Editing a nanobody against the Acinetobacter crAss001_48 related protein

The target is the crAss001_48 related protein from Acinetobacter, or possibly one domain of it: MEGYRLFAKPQPPKNHIERMQSEKHELDVKLTALKAFLAKLGTDEAPLLTDEQVNSLELQAKAMEDYSDILGYRIEYDSEYLNAIGG

The starting nanobody, numbered sequentially along its chain, is: QVQLVESGGGLVQAGGSLRLSCAASGSVSGINEAGWYRQAPGKQRELVAAIFFLGFTIYADSVKGRFTISRDNAKNTVYLQMNSLKPGDTAVYYCNLRPADQEEPKFYWGQGTQVTVSS

Modelled complex:
């Protein structure tokens, strides 16, 4: 099955591992910014948000973190798999 | 009216552990957000860890993997478990929190507890 993909037209510059790496990087940049925003809640710069708005951002941060962790696992596994089958 | 009392600080050798507690008293029926901050002599206060209403946590890079923030809403208490302590962790540690059931939402601060890590 992997040989079929290898016979197809060369993938665009973004093969599935490269696409996951790019997606994870972009996600992590946004997650870092969201965490910095949330950290302001304990400072003089605390934003004016309702409890519901803060809770929603908290849920968003957790979802982004879980997604980033899953992308990391997939990148590692798929990279090791491709190396194991020699291409 | 809410008051915070920190405890659990002290002197410990490098590699040791301490658990800080921050107990909220007064009309408190839960904790929305809470955090631990530290300030070493001659330095600015820095965030160490924060925990949010649904349990999401944030840690300073310098303490990730060594420190754990947690809470017990039944006791209105926030904890900081500090493992593998280093001399660079020496500071006064402050907690803050925003109670859930307040007419005016604001953060309250504890008085601070000294943590000293000897080499």
């Amino acid at each position: 099955m992997e040989g079929y993909r290898l016979f197809a037209k060369p993938q665009p510059p973004k093969n599935h591992i490269e696409r996951m790496q790019s997606e994870k990087h972009e996600l992590d940049v946004k997650l870092t910014a969201l965490k910095a925003f949330l950290a302001k809640l304990g400072t003089d710069e605390a934003p004016l948000l309702t409890d519901e708005q803060v809770n929603s951002l908290e849920l968003q941060a957790k979802a982004m973190e879980d997604y980033s962790d899953i992308l990391g696992y997939r990148i590692e596994y798929d990279s090791e798999y491709l190396n194991a089958i020699g291409g | 009216q809410v008051q915070l009392v920190e405890s659990g600080g002290g002197l410990v050798q490098a590699g040791g552990s301490l658990r800080l507690s921050c107990a909220a008293s007064g009309s408190v029926s839960g904790i929305n957000e809470a955090g631990w901050y530290r300030q070493a002599p001659g330095k600015q206060r820095e965030l160490v860890a924060a925990i949010f209403f649904l349990g999401f946590t944030i840690y300073a890079d310098s303490v990730k993997g060594r420190f754990t923030i947690s809470r017990d809403n039944a006791k209105n208490t926030v904890y900081l478990q500090m493992n593998s302590l280093k001399p660079g962790d020496t500071a006064v540690y402050y907690c803050n929190l925003r109670p859930a059931d307040q007419e005016e939402p604001k953060f309250y601060w504890g008085q601070g507890t000294q943590v000293t890590v000897s080499s």

All structures here are computer models, and every effect on binding is predicted from them, not measured.

The first mutant is F56D/N96Y. The binder's Phe56, in CDR2, lies against target Lys35, Glu58, Ala61, Lys62 and Glu65, while Asn96 in CDR3 hydrogen-bonds to the backbone of target Gly42. The pair yields a binder predicted to grip less firmly than the starting design, our incumbent. No reliable pose emerges, and this mutant cannot tell us which edit is responsible.

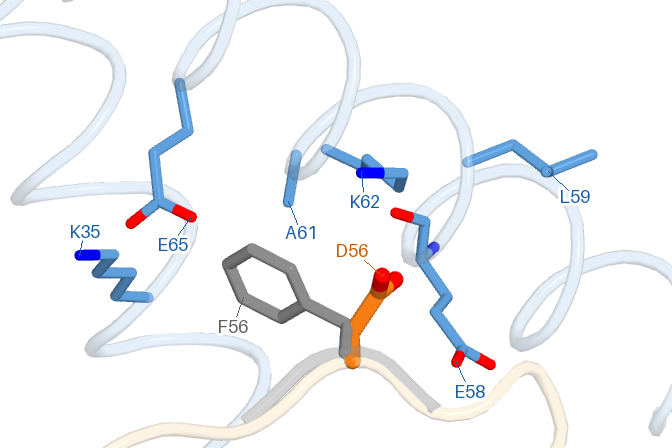
F56D, laid onto the earlier pose, is shown with target Lys35, Glu58, Lys62 and Glu65, with the old side chain gray, the new one orange and target residues blue. Here and below, any dashes link polar atoms that lie close in one sampled model; some don't hold up in repeat predictions, and the text doesn't count them.

L54V/F56R replaces the same phenylalanine along with binder Leu54, which touches target Glu58 and Leu59 and bonds to Glu58 through its backbone. The complex is expected to form less readily. The model finds no convincing placement; a shorter side chain at 54 or the missing ring at 56 could each cost packing.

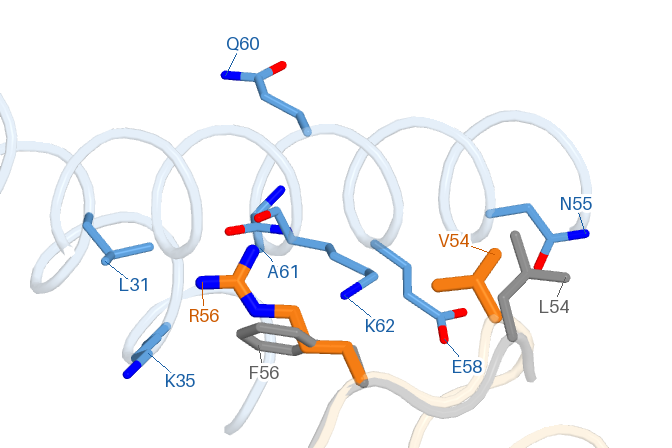
L54V/F56R is laid onto the earlier pose beside target Lys35, Asn55, Glu58, Ala61 and Lys62.

F52K changes a CDR2 ring that rests on target Leu38 and Glu58. Predicted binding deteriorates, and the pose is uncertain. Lysine might seem a good partner for Glu58, but it probably puts a charge where Leu38 needs nonpolar cover.

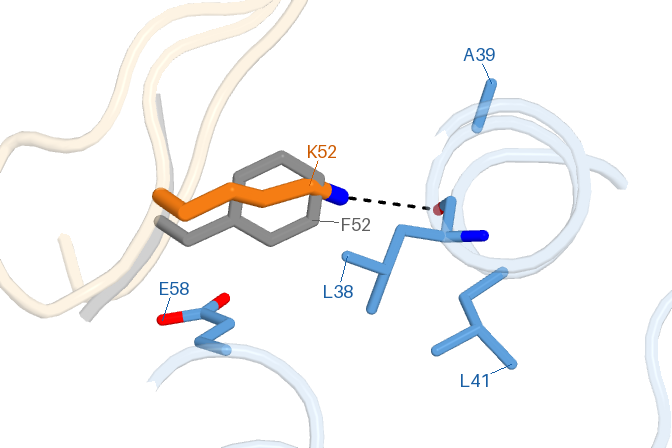
F52K is shown with target Leu38, Ala39, Leu41 and Glu58.

F56D alone takes the ring off the helical patch running from target Lys35 to Glu65. The modelled grip is weaker than the incumbent's, with no settled pose, so this edit suffices to explain the first mutant. The patch is charged, but its long side chains offer hydrocarbon surface, which a ring probably covers better than either aspartate or arginine.

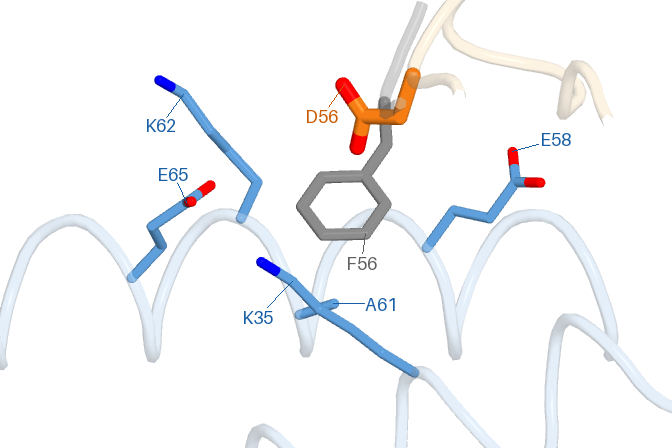
F56D is shown with target Lys35, Glu58, Ala61, Lys62 and Glu65.

E33Y alters a CDR1 glutamate that only grazes target Val54. The complex is predicted to form more readily, and this mutant becomes the incumbent. Tyr33 sits against target Gly42, whose bond to binder Asn96 disappears. Binder Arg98 gains a hydrogen bond to the backbone of target Leu49, and the backbone of binder Asp101 bonds to target Asp51, despite bringing like charges close. The ring likely fills space that the glutamate left unused.

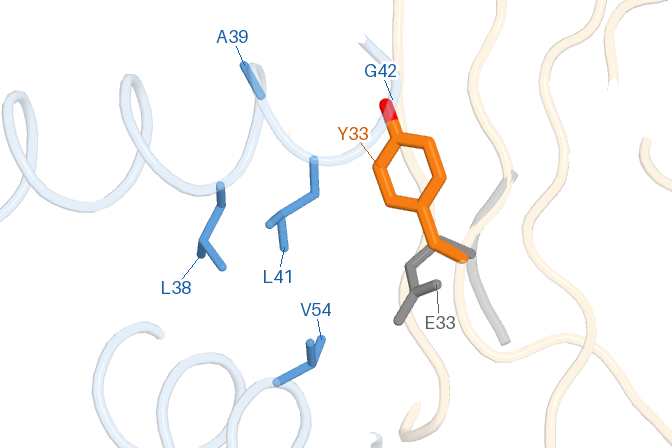
E33Y is shown with target Leu38, Ala39, Leu41, Gly42 and Val54.

N32D puts a charge on the neighboring binder residue, which hydrogen-bonds to target Asn55. Computed binding declines. Asp32 lacks that bond and lies near target Asp51, so repulsion is the likely cause. Binder Leu54 picks up Asn55, but binder Leu47, Ile58 and Arg98 lose their respective contacts with target Ala39, Leu38 and Leu49.

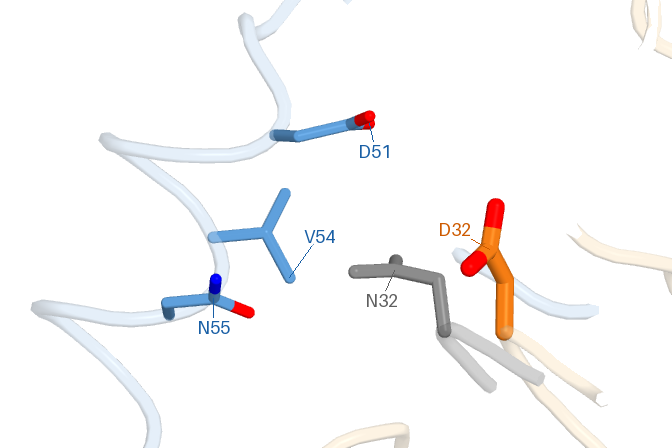
N32D is shown with target Asp51, Val54 and Asn55.

L54V/D101E shortens the binder leucine on target Glu58 and Leu59 and lengthens the acid beside target Asp51. The resulting binder is predicted to hold far less firmly than the incumbent. It has no dependable pose. Valine at 54 has now appeared in two weaker mutants, though always with another edit, so it is only a suspect.

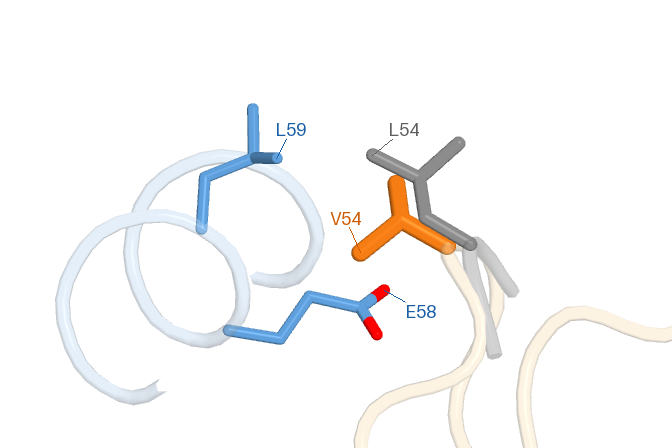
L54V is shown with target Glu58 and Leu59.

F52M revisits the binder ring that, in the incumbent, touches target Leu38, Val54 and Glu58. The modelled complex forms more readily, and the edit is kept alongside E33Y. Met52 retains Leu38 and Glu58. Binder Tyr33 now meets target Leu41 and bonds to the backbone of Ala39, while binder Pro105 reaches target Leu48. Methionine is flexible like lysine but uncharged, so it may preserve the nonpolar cover while letting its neighbors settle.

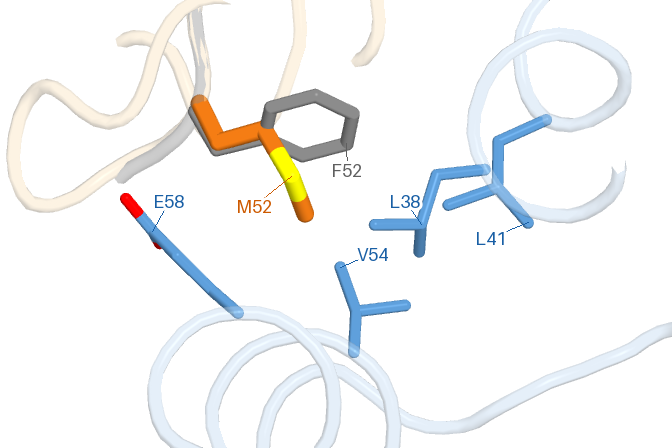
F52M is shown with target Leu38, Leu41, Val54 and Glu58.

A100E enlarges a CDR3 residue that scarcely reaches target Asp51. Predicted binding remains comparable, and the incumbent stays. Glu100 lies against Asp51, binder Asn32 adds contacts with target Asp51 and Val54, and Tyr33 packs against target Ala39, while binder Ile58 leaves target Leu38. The gains may be offset by that loss and by the adjacent acids.

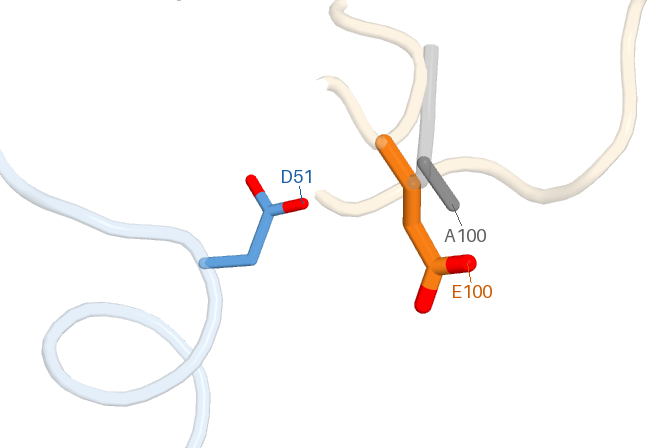
A100E is shown with target Asp51.

R98H replaces the binder arginine that forms a salt bridge with target Asp51 and a hydrogen bond to the Leu49 backbone. The expected grip is looser than the incumbent's. His98 makes no lasting contact, and binder Asp101 and Pro105 also come away from the target. Shorter and mostly neutral, histidine seems unable to anchor CDR3.

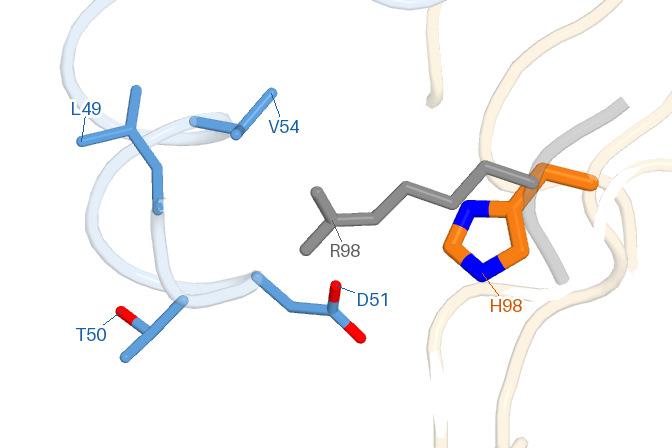
R98H is shown with target Leu49, Thr50, Asp51 and Val54.

Y33R/F53L changes two binder aromatics. Tyr33 now packs against target Leu38, Leu41 and Gly42 and bonds to the backbones of Leu38 and Ala39, while Phe53 bonds through its own backbone to target Glu58. The complex is predicted to form much less readily, and no pose can be trusted. Arginine plausibly suits that leucine-rich site poorly, but the two effects cannot be separated.

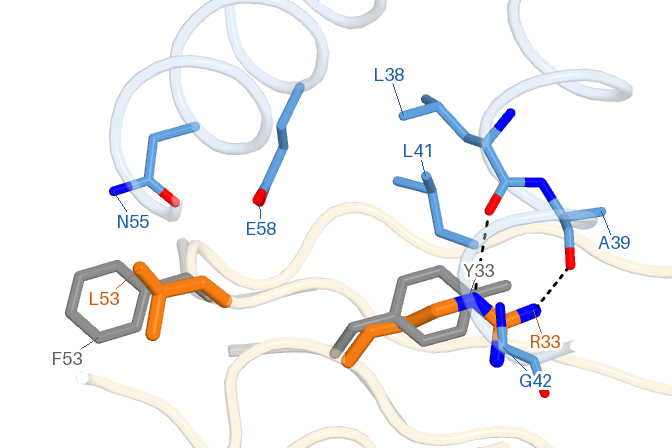
Y33R/F53L is shown with target Leu38, Ala39, Leu41, Gly42, Asn55 and Glu58.

N32L/L54F replaces the binder asparagine bonded to target Asn55 and the leucine lying on target Glu58 and Leu59. Computed binding improves greatly, and both edits pass into the incumbent. Leu32 rests on target Asp51 and Val54. Phe54 keeps the leucine's contacts and extends to Asn55, and binder Phe107 gains target Leu48. Broader nonpolar coverage of this helix is a likely explanation, though neither edit can be credited alone.

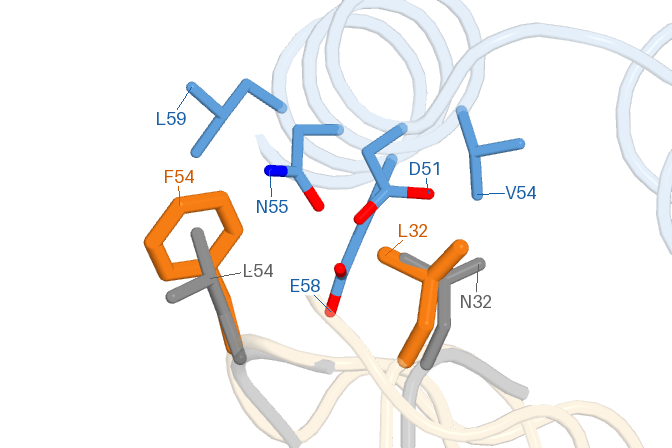
N32L/L54F is shown with target Asp51, Val54, Asn55, Glu58 and Leu59.

R98L puts a nonpolar residue in place of the arginine linked to target Asp51 and Leu49. It yields a binder with a far weaker predicted grip than the incumbent's. The pose is unresolved, presumably because leucine can supply neither the charge nor the hydrogen bond.

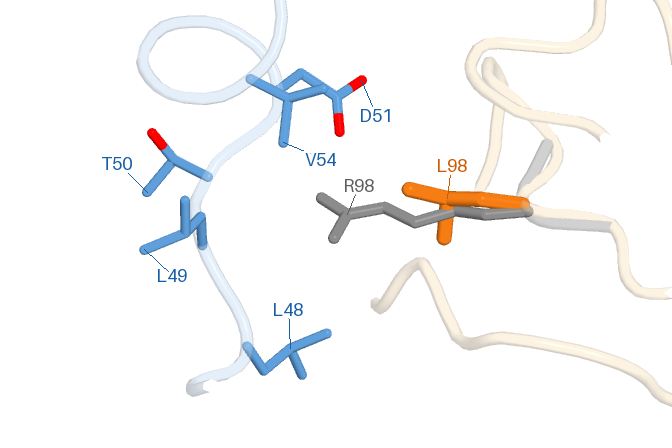
R98L is laid onto the earlier pose beside target Leu48, Leu49, Thr50, Asp51 and Val54.

F54H swaps the binder ring on target Asn55, Glu58 and Leu59 for a smaller, more polar one. The complex is expected to form about as readily, so Phe54 stays. His54 gives up Asn55 but keeps the other packing and the backbone bond to Glu58, suggesting that the Asn55 contact matters little.

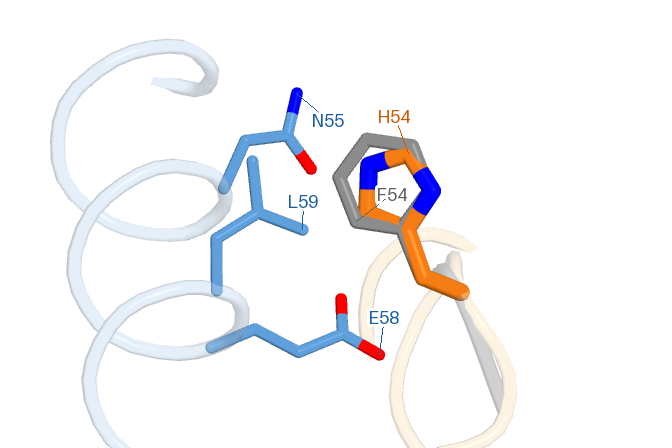
F54H is shown with target Asn55, Glu58 and Leu59.

G55S adds a side chain to a CDR2 glycine whose backbone bonds to target Glu58. Modelled binding is essentially unchanged, and the edit is not adopted. Ser55 keeps the bond, which needs no side chain. Binder Ile58 gains contact with target Ala39 while binder Tyr37 loses its bond to that residue's backbone, apparently an even trade.

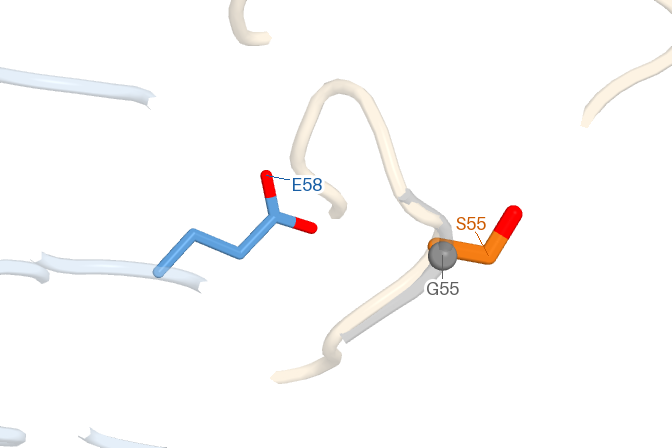
G55S is shown with target Glu58.

R98Y offers an aromatic ring and a hydroxyl where the arginine engages target Asp51 and the Leu49 backbone. This binder is predicted to grip far less firmly than the incumbent, and it has no credible pose. Taken with histidine and leucine, the result suggests that the site needs arginine's combination of reach, positive charge and hydrogen bonding.

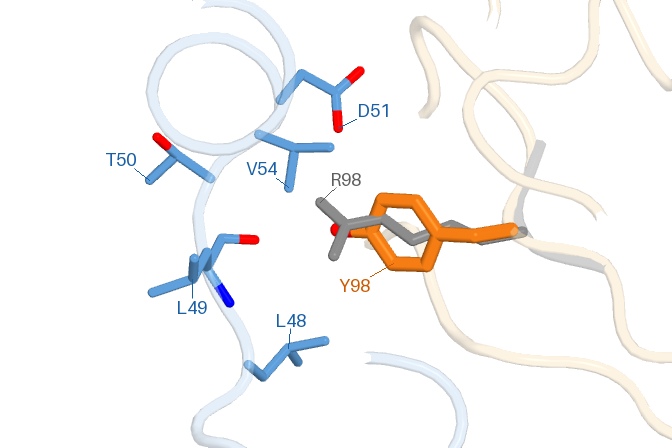
R98Y is laid onto the earlier pose beside target Leu48, Leu49, Thr50, Asp51 and Val54.

The best design overall carries N32L/E33Y/F52M/L54F. It has a confidently modelled interface and is predicted to bind far better than the start. Its sequence is: QVQLVESGGGLVQAGGSLRLSCAASGSVSGILYAGWYRQAPGKQRELVAAIMFFGFTIYADSVKGRFTISRDNAKNTVYLQMNSLKPGDTAVYYCNLRPADQEEPKFYWGQGTQVTVSS

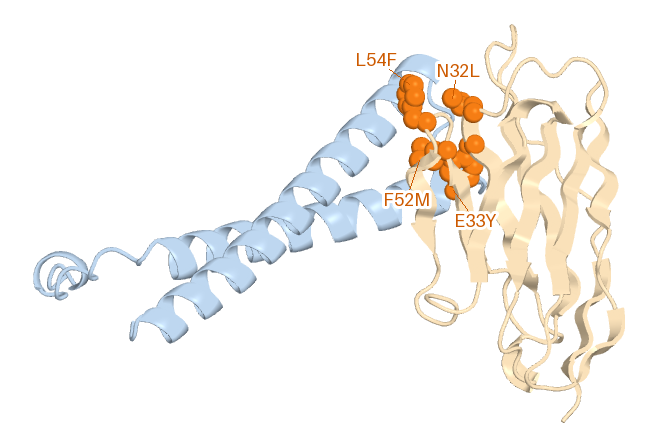
The whole final complex is shown with the target pale blue, the binder pale orange and the side chains that differ from the start as orange spheres.

For this target, the predictions favor broad, uncharged packing on the helices, held by polar anchors. One anchor is target Glu58, which takes hydrogen bonds from the backbone of binder residues 53 to 56. The other is binder Arg98, which bridges to target Asp51 and the Leu49 backbone and outperforms every replacement tried.

Around these, the models prefer phenylalanine at binder position 56, tyrosine at 33 against target Leu38 and Leu41, and flexible, nonpolar methionine at 52. Leucine at 32 and phenylalanine at 54 are favored as a pair, with histidine about as good at 54. Binder Tyr37, Leu47, Ile58, Pro105 and Phe107 complete the contact from target Leu38 to Leu48, though they were never varied. Serine at 55 and glutamate at 100 are tolerated without predicted benefit.

The predictions argue against lysine at binder position 52, aspartate at 56 or 32, and giving up Arg98. Valine at 54, arginine at 33 or 56, leucine at 53, tyrosine at 96 and glutamate at 101 appear only in weaker double mutants, so the case against each is less certain.